# Editing a minibinder against a putative quinol monooxygenase

The target was a putative quinol monooxygenase from Oxalobacteraceae, possibly a single domain of the full protein. Its site was a mainly helical surface bordered by a loop and a stretch of strand, and a 90-residue minibinder faced it with a four-stranded sheet.

Target sequence: MQELIVIATLSAKPGHEAVIKAAVERIVPPTRAEDGCTRYDPHIDLEHPGRYVIVEAWRDAEAHQRHLATPHFLELVKTIDGLADIQILKLNQLL

Starting binder: DEYKMSEEELKERIIEKFEERGYEVTQIAADFDEEKGYWYIYVSAEGDKVYNILFRLNPEDKEFEIIFISGDEKDKKEMKKLLKKIIKEL

Modelled complex:
Amino acid sequence: MQELIVIATLSAKPGHEAVIKAAVERIVPPTRAEDGCTRYDPHIDLEHPGRYVIVEAWRDAEAHQRHLATPHFLELVKTIDGLADIQILKLNQLL
Amino acid sequence: DEYKMSEEELKERIIEKFEERGYEVTQIAADFDEEKGYWYIYVSAEGDKVYNILFRLNPEDKEFEIIFISGDEKDKKEMKKLLKKIIKEL
């Protein structure tokens, strides 16, 4: 079964980088414990220090949809709203 | 307080409005932020394709803003129009 690959980018507004970084750090342990989460790795964009990129792998699309409905995901959203932009890409592995 | 709809009631109404339009709601979550005064709502709605929608709603004036929505620009525009209608009917 091919996993769903997800790239989530959080772009902090100027002055809010540390708050966004902390929020990303907080969501990692509960997300990694979710059924169907096979990878959840946060990164800092080397060319844009206030941009955080999470590389994710999920057993299937349903597992990712359940993740978006979790309390820890909604808590992240509440924390970053007004302080950062979020973009989520859903990908099939090409090769 | 001034907004009286419970979380369960809000979720049930949202599901109903999506279903009236031919969507199946497969995931829904809602949480009220007391400090900001907004509902934060996630919906997974299935029609011809699956839509993943995260938005905030001001219950006092029914203003909303989409935080995240899946799909291309056409899908996003279409779902924005749909959500506007649904929120007015809550």

All structures and outcomes here were computed, and none was confirmed by experiment. Each variant was made from, and compared with, the best design so far, called the incumbent. Edits always refer to binder residues.

## 1. V50M and N52A

What V50M and N52A did to predicted binding, relative to the incumbent, was reduce it. Both sat on strand 3. Position 50 only grazed target Q65, whether as valine or methionine. Binder N52, however, had hydrogen-bonded to target K90, and alanine, with no polar group to offer, made no lasting contact. That lost bond was the likelier cause. The starting design remained the incumbent.

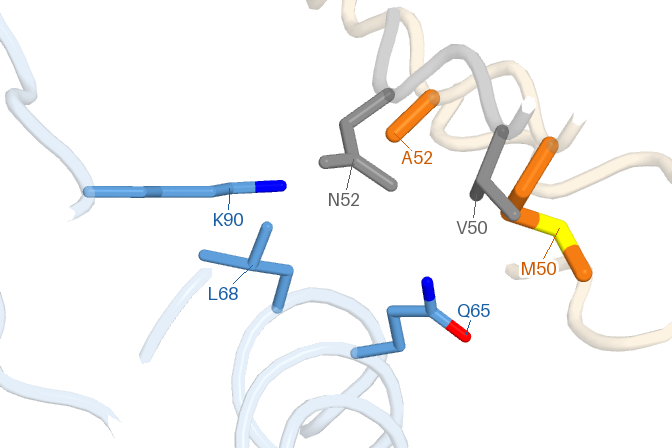
N52A and V50M near target Q65, L68 and K90, with old side chains in gray, new ones in orange and target residues in blue. Each close-up shows one of several predicted models, with close polar atoms joined by dashes; the text counts only contacts that most of the models share.

## 2. A29G and F68G

Under A29G and F68G, predicted binding was severely impaired. On strand 1, binder A29 had rested against target A69, a contact glycine gave up. On strand 4, binder F68 had covered target I88, whereas glycine merely brushed target I86. The hydrogen bond to target K90 also went. Stripping an aromatic ring from a hydrophobic partner was plausibly costly, but the two edits could not be separated, and neither was kept.

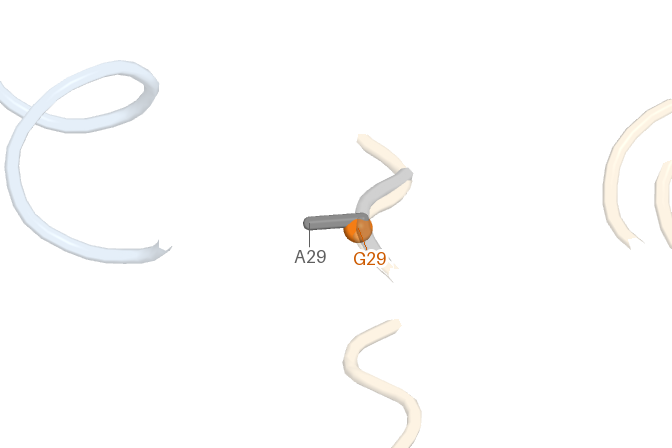
A29G, with the old binder laid onto the new pose and no target residue close enough to draw.

## 3. D31L and Y40R

The D31L and Y40R pair greatly weakened predicted affinity. The variant could not be placed reliably on the target, so only the old contacts were informative. Binder D31, on strand 1, had formed a salt bridge with target K78 while lying near the like-charged target E75. Binder Y40, on strand 2, had lain against target V77, K78 and D81 and hydrogen-bonded to D81. Either edit might have been responsible, and the incumbent stood.

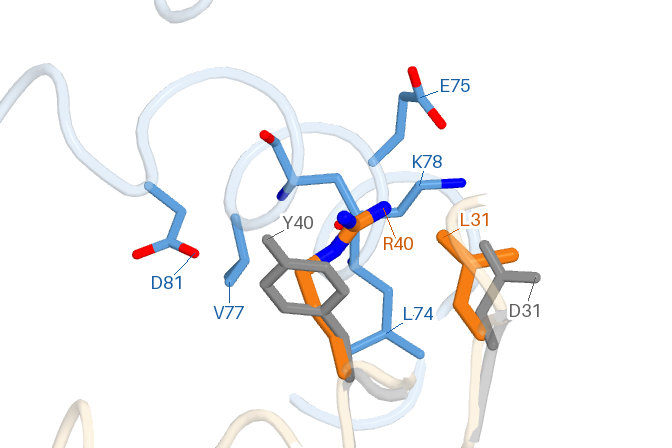
Y40R and D31L laid onto the earlier design's pose, with target L74, E75, V77, K78 and D81.

## 4. Y40R and N52V

With Y40R and N52V in place, predicted binding fell steeply, again without a trustworthy pose, and the variant was dropped. Valine could not have kept the hydrogen bond from binder N52 to target K90, but suspicion fell on Y40R, common to both unplaceable variants. Arginine might have paired with target D81, yet it would have traded a flat ring for a flexible, positive chain beside target K78.

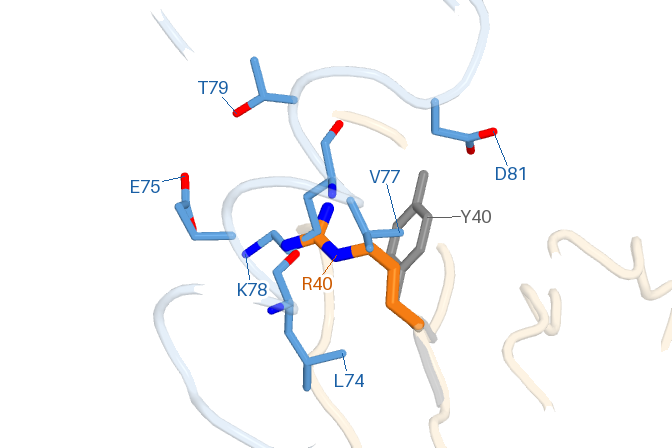
Y40R laid onto the earlier design's pose, with target L74, E75, V77, K78, T79 and D81.

## 5. Y42H and L54E

When it came to Y42H and L54E, predicted binding stayed about where it was. Histidine, on strand 2, kept the tyrosine's packing against target L68 and A69 and added a hydrogen bond to the L68 backbone. Glutamate, on strand 3, still touched target V77 and also reached target F73, presumably through its methylenes. Elsewhere, binder Y40 lost touch with target V77. Gains and losses may have cancelled, and the incumbent was unchanged.

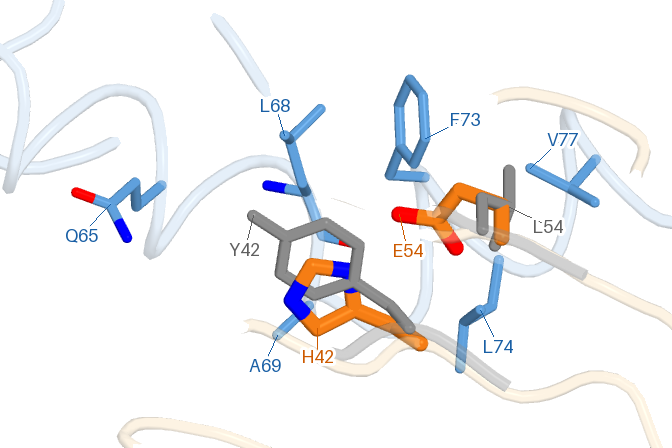
Y42H and L54E with target Q65, L68, A69, F73, L74 and V77.

## 6. A29W and Y42Q

The thing to know about A29W and Y42Q is that they greatly weakened the modelled interaction. Tryptophan lay against target L74 instead of A69, while glutamine kept the tyrosine's contact with target A69 but not with L68. Binder Q27 also came away from target Q65 and R66. That suggested the large indole had propped strand 1 off the helical surface, though glutamine may have contributed. Both edits were discarded.

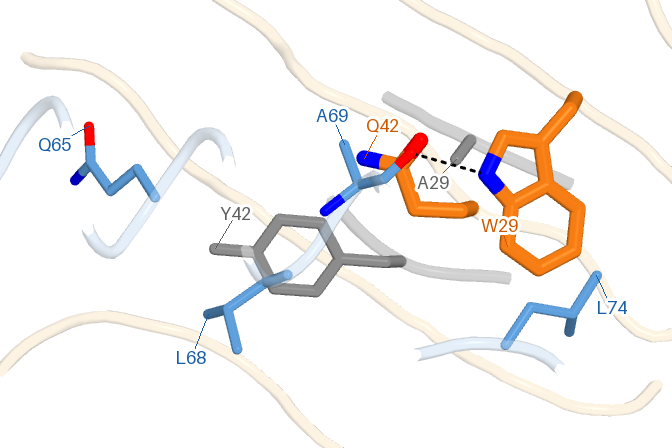
Y42Q and A29W with target Q65, L68, A69 and L74.

## 7. Q27N and L54R

What Q27N and L54R did to predicted binding was lower it. Asparagine, a methylene shorter than glutamine, only skimmed target Q65 and R66 from strand 1. Arginine kept the leucine's contact with target V77 and hydrogen-bonded to the backbone of target L68, but binder A29 lost its hold on target A69. The new bond apparently did not make up for the looser packing, and the incumbent stayed.

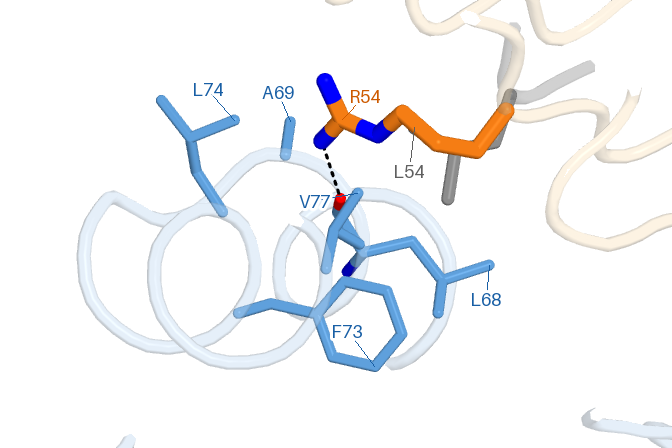
L54R with target L68, A69, F73, L74 and V77.

## 8. K36W and F68D

Under K36W and F68D, predicted binding was badly impaired. Binder K36, in a loop, had hydrogen-bonded to the backbone of target K78 and D81; tryptophan found no steady partner. Aspartate, short and charged, hardly reached target I88, which the phenylalanine had covered. Both replacements of binder F68 had now accompanied large losses, suggesting that I88 needed a hydrophobic partner, although neither was tested alone. This pair was not kept.

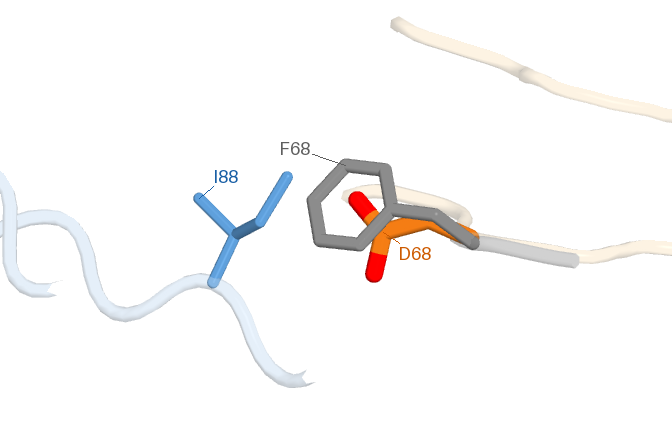
F68D beside target I88.

## 9. A29G and Y42S

The A29G and Y42S pair improved predicted affinity. Glycine only brushed target A69 and L74, and serine exchanged the tyrosine's packing for a hydrogen bond to the backbone of target L68. Around them, binder T26 gained a hydrogen bond to target Q65, binder S44 packed against that same residue, and binder N52 reached target L68.

Removing bulk probably let the sheet settle closer to the helices. A29G had also been present in variant 2, which pointed to F68G as the trouble there, or to a benefit that depended on serine at 42. This variant became the incumbent, carrying both edits forward.

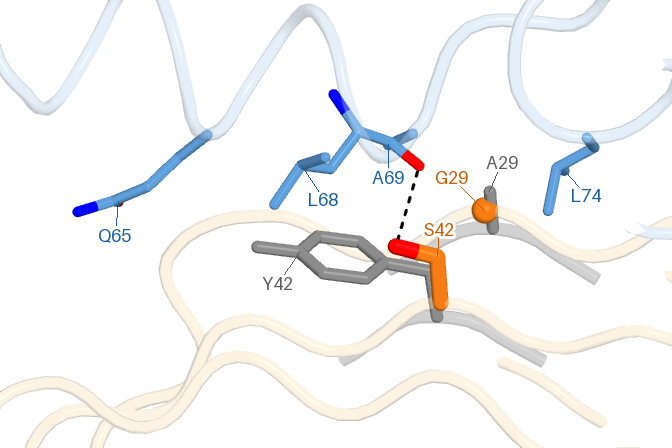
Y42S and A29G with target Q65, L68, A69 and L74.

## 10. G29I and K36N

With G29I and K36N in place, predicted binding fell sharply. Isoleucine packed against target A69 and L74, which glycine had only grazed, but binder T26 and S44 lost their contacts with target Q65. Asparagine also gave up the lysine's hydrogen bond to the backbone of target K78. As with tryptophan, bulk at 29 seemed to gain local contact at its neighbours' expense, though the loop edit may have shared the blame. The incumbent held.

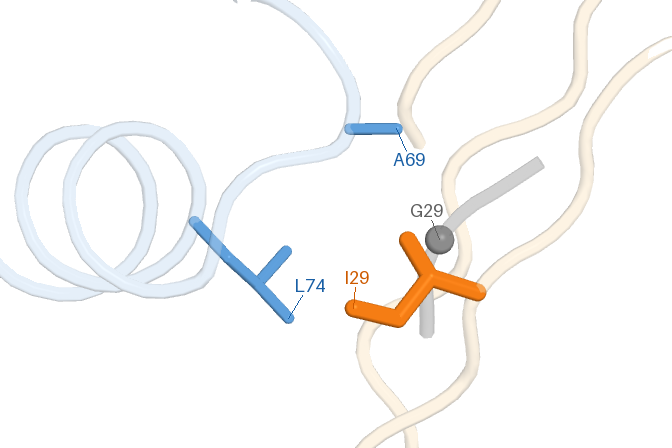
G29I with target A69 and L74.

## 11. G29S and Y40V

When it came to G29S and Y40V, predicted binding got much worse. Serine touched target A69 and hydrogen-bonded to its backbone, but binder T26 and S44 again let go of target Q65. Valine contacted target V77 and K78 while losing the tyrosine's packing and hydrogen bond with target D81. Binder K36 and Y38 picked up D81, without rescuing the variant. Crowding at 29 and loss of the tyrosine were both credible causes, and neither edit survived.

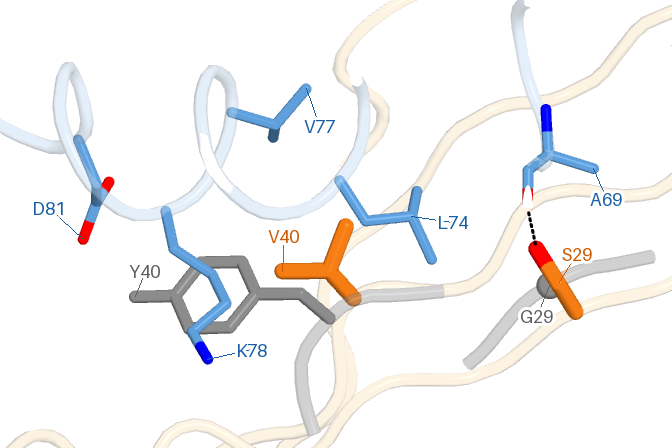
Y40V and G29S with target A69, L74, V77, K78 and D81.

## 12. I28V and R56H

The thing to know about I28V and R56H is that they left the modelled interaction essentially alone. Position 28, on strand 1, was marginal to target A69 before and after. On strand 3, histidine replaced the arginine's salt bridge to target D81 with a hydrogen bond, suggesting that a polar partner could suffice without a full charge. With no clear gain, the incumbent was retained.

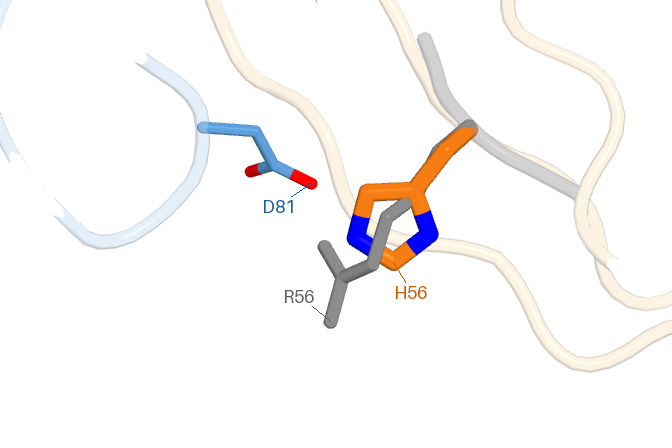
R56H beside target D81.

## 13. F32L and R56I

What F32L and R56I did to predicted binding was reduce it. Position 32, on strand 1, made only glancing contact with target K78 either way. Isoleucine, unlike histidine, offered the carboxylate of target D81 no hydrogen bond and scarcely touched it. The binder's own E65 also came close to D81, putting like charges together. Losing the polar partner seemed the better explanation, and the variant was set aside.

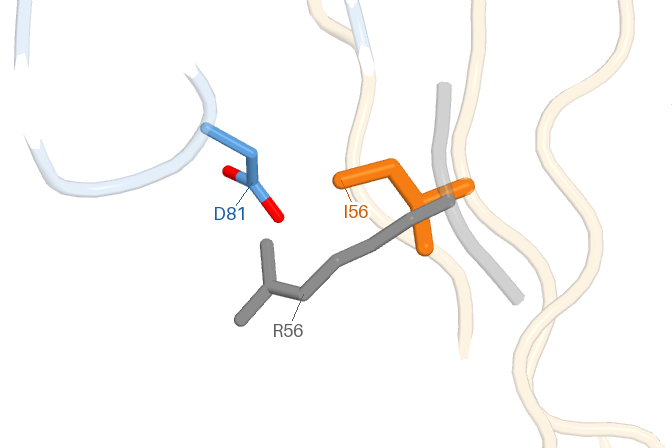
R56I beside target D81.

## 14. D31L and N52E

Under D31L and N52E, predicted binding was improved. Leucine surrendered the aspartate's salt bridge with target K78, but removed a negative charge near target E75 and packed against target L74, E75 and K78. The long side chains of glutamate and lysine can offer useful nonpolar surface. At 52, glutamate turned the hydrogen bond with target K90 into a salt bridge, and both touched and hydrogen-bonded to target Q65.

The gain came even though binder T26 and K36 lost their hydrogen bonds to the target. Neither edit could claim sole credit, but D31L's presence here strengthened the case against Y40R in variant 3. Both edits passed into the new incumbent.

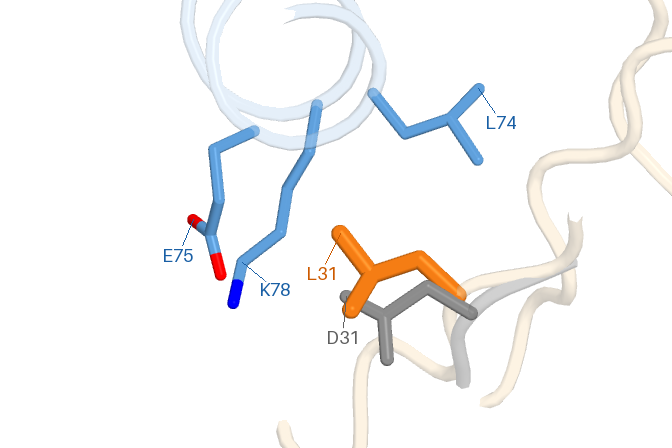
D31L with target L74, E75 and K78.

## 15. E52K and S70A

The E52K and S70A pair greatly weakened predicted affinity. Lysine still lay against target Q65 and found a hydrogen bond to target H64, but it put a positive charge beside target K90, where the salt bridge had been. Binder position 70, in a loop, barely reached K90 in either form. Charge reversal was therefore the probable cause, and the incumbent kept its glutamate and serine.

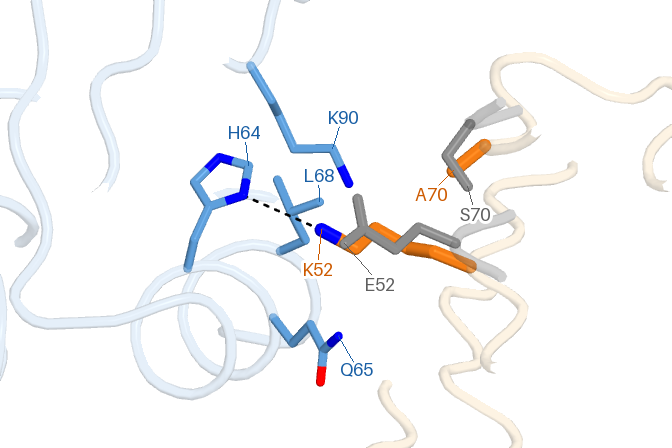
E52K and S70A with target H64, Q65, L68 and K90.

## 16. L31F and E52V

With L31F and E52V in place, predicted binding fell. Phenylalanine met the same target residues as leucine, L74, E75 and K78, so the larger ring added no new partner. Valine lost the glutamate's bonds to target Q65 and K90 and only grazed target L68. That loss probably mattered more, consistent with the earlier nonpolar substitutions at 52. Neither edit was adopted.

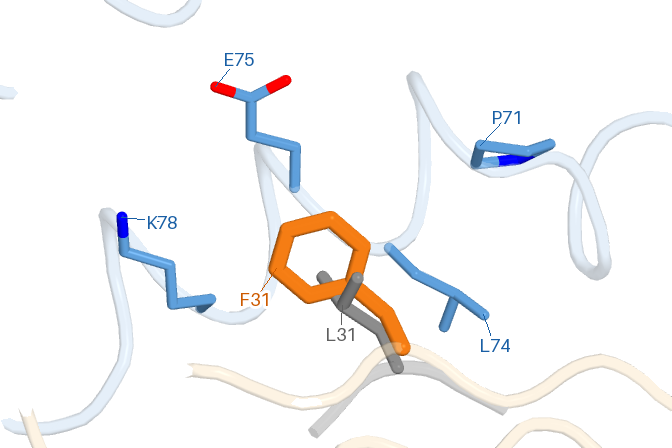
L31F with target P71, L74, E75 and K78.

## 17. S44A and L54I

When it came to S44A and L54I, predicted binding stayed about level. Alanine, on strand 2, packed against target Q65 as serine had, so the hydroxyl appeared dispensable. Isoleucine kept the leucine's contacts with target F73 and V77 and added target L68. These conservative swaps brought no clear advantage, and the incumbent stood.

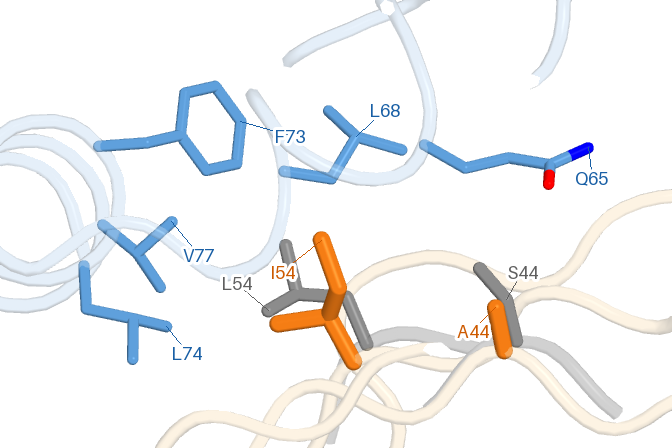
L54I and S44A with target Q65, L68, F73, L74 and V77.

## The best design and what the target wants

The best design was variant 14, carrying A29G, D31L, Y42S and N52E. It was predicted to bind far better than the starting design, with a confidently modelled interface.

Final binder: DEYKMSEEELKERIIEKFEERGYEVTQIGALFDEEKGYWYISVSAEGDKVYEILFRLNPEDKEFEIIFISGDEKDKKEMKKLLKKIIKEL

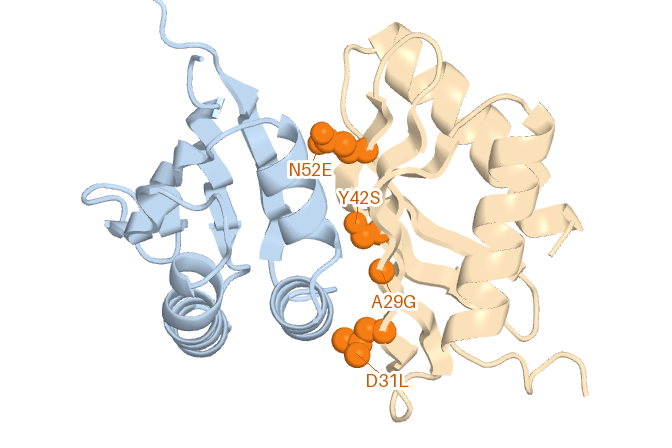
The whole final complex, with the target in pale blue, the binder in pale orange and side chains that differ from the start as orange spheres.

Because edits came in pairs, preferences at single positions remained inferences. The predictions favored small residues opposite target L68 and A69: glycine at binder 29, together with serine at 42 bonding to the target backbone. Around these, they favored leucine at 31 against target L74, E75 and K78, tyrosine at 40 spanning target V77, K78 and D81, and phenylalanine at 68 on target I88. Binder 54, facing target F73 and V77, was more permissive, with leucine, isoleucine and even glutamate tolerated. Binder Q27 and a small residue at 44 supported target Q65, while binder D33 rested against target K78.

For the polar contacts, the predictions favored glutamate at binder 52, engaging target K90 and Q65, and arginine or histidine at 56 for target D81. They disfavored bulk at 29, replacing the aromatic residues at 40 or 68, nonpolar residues at 52 or 56, and a positive charge facing target K90.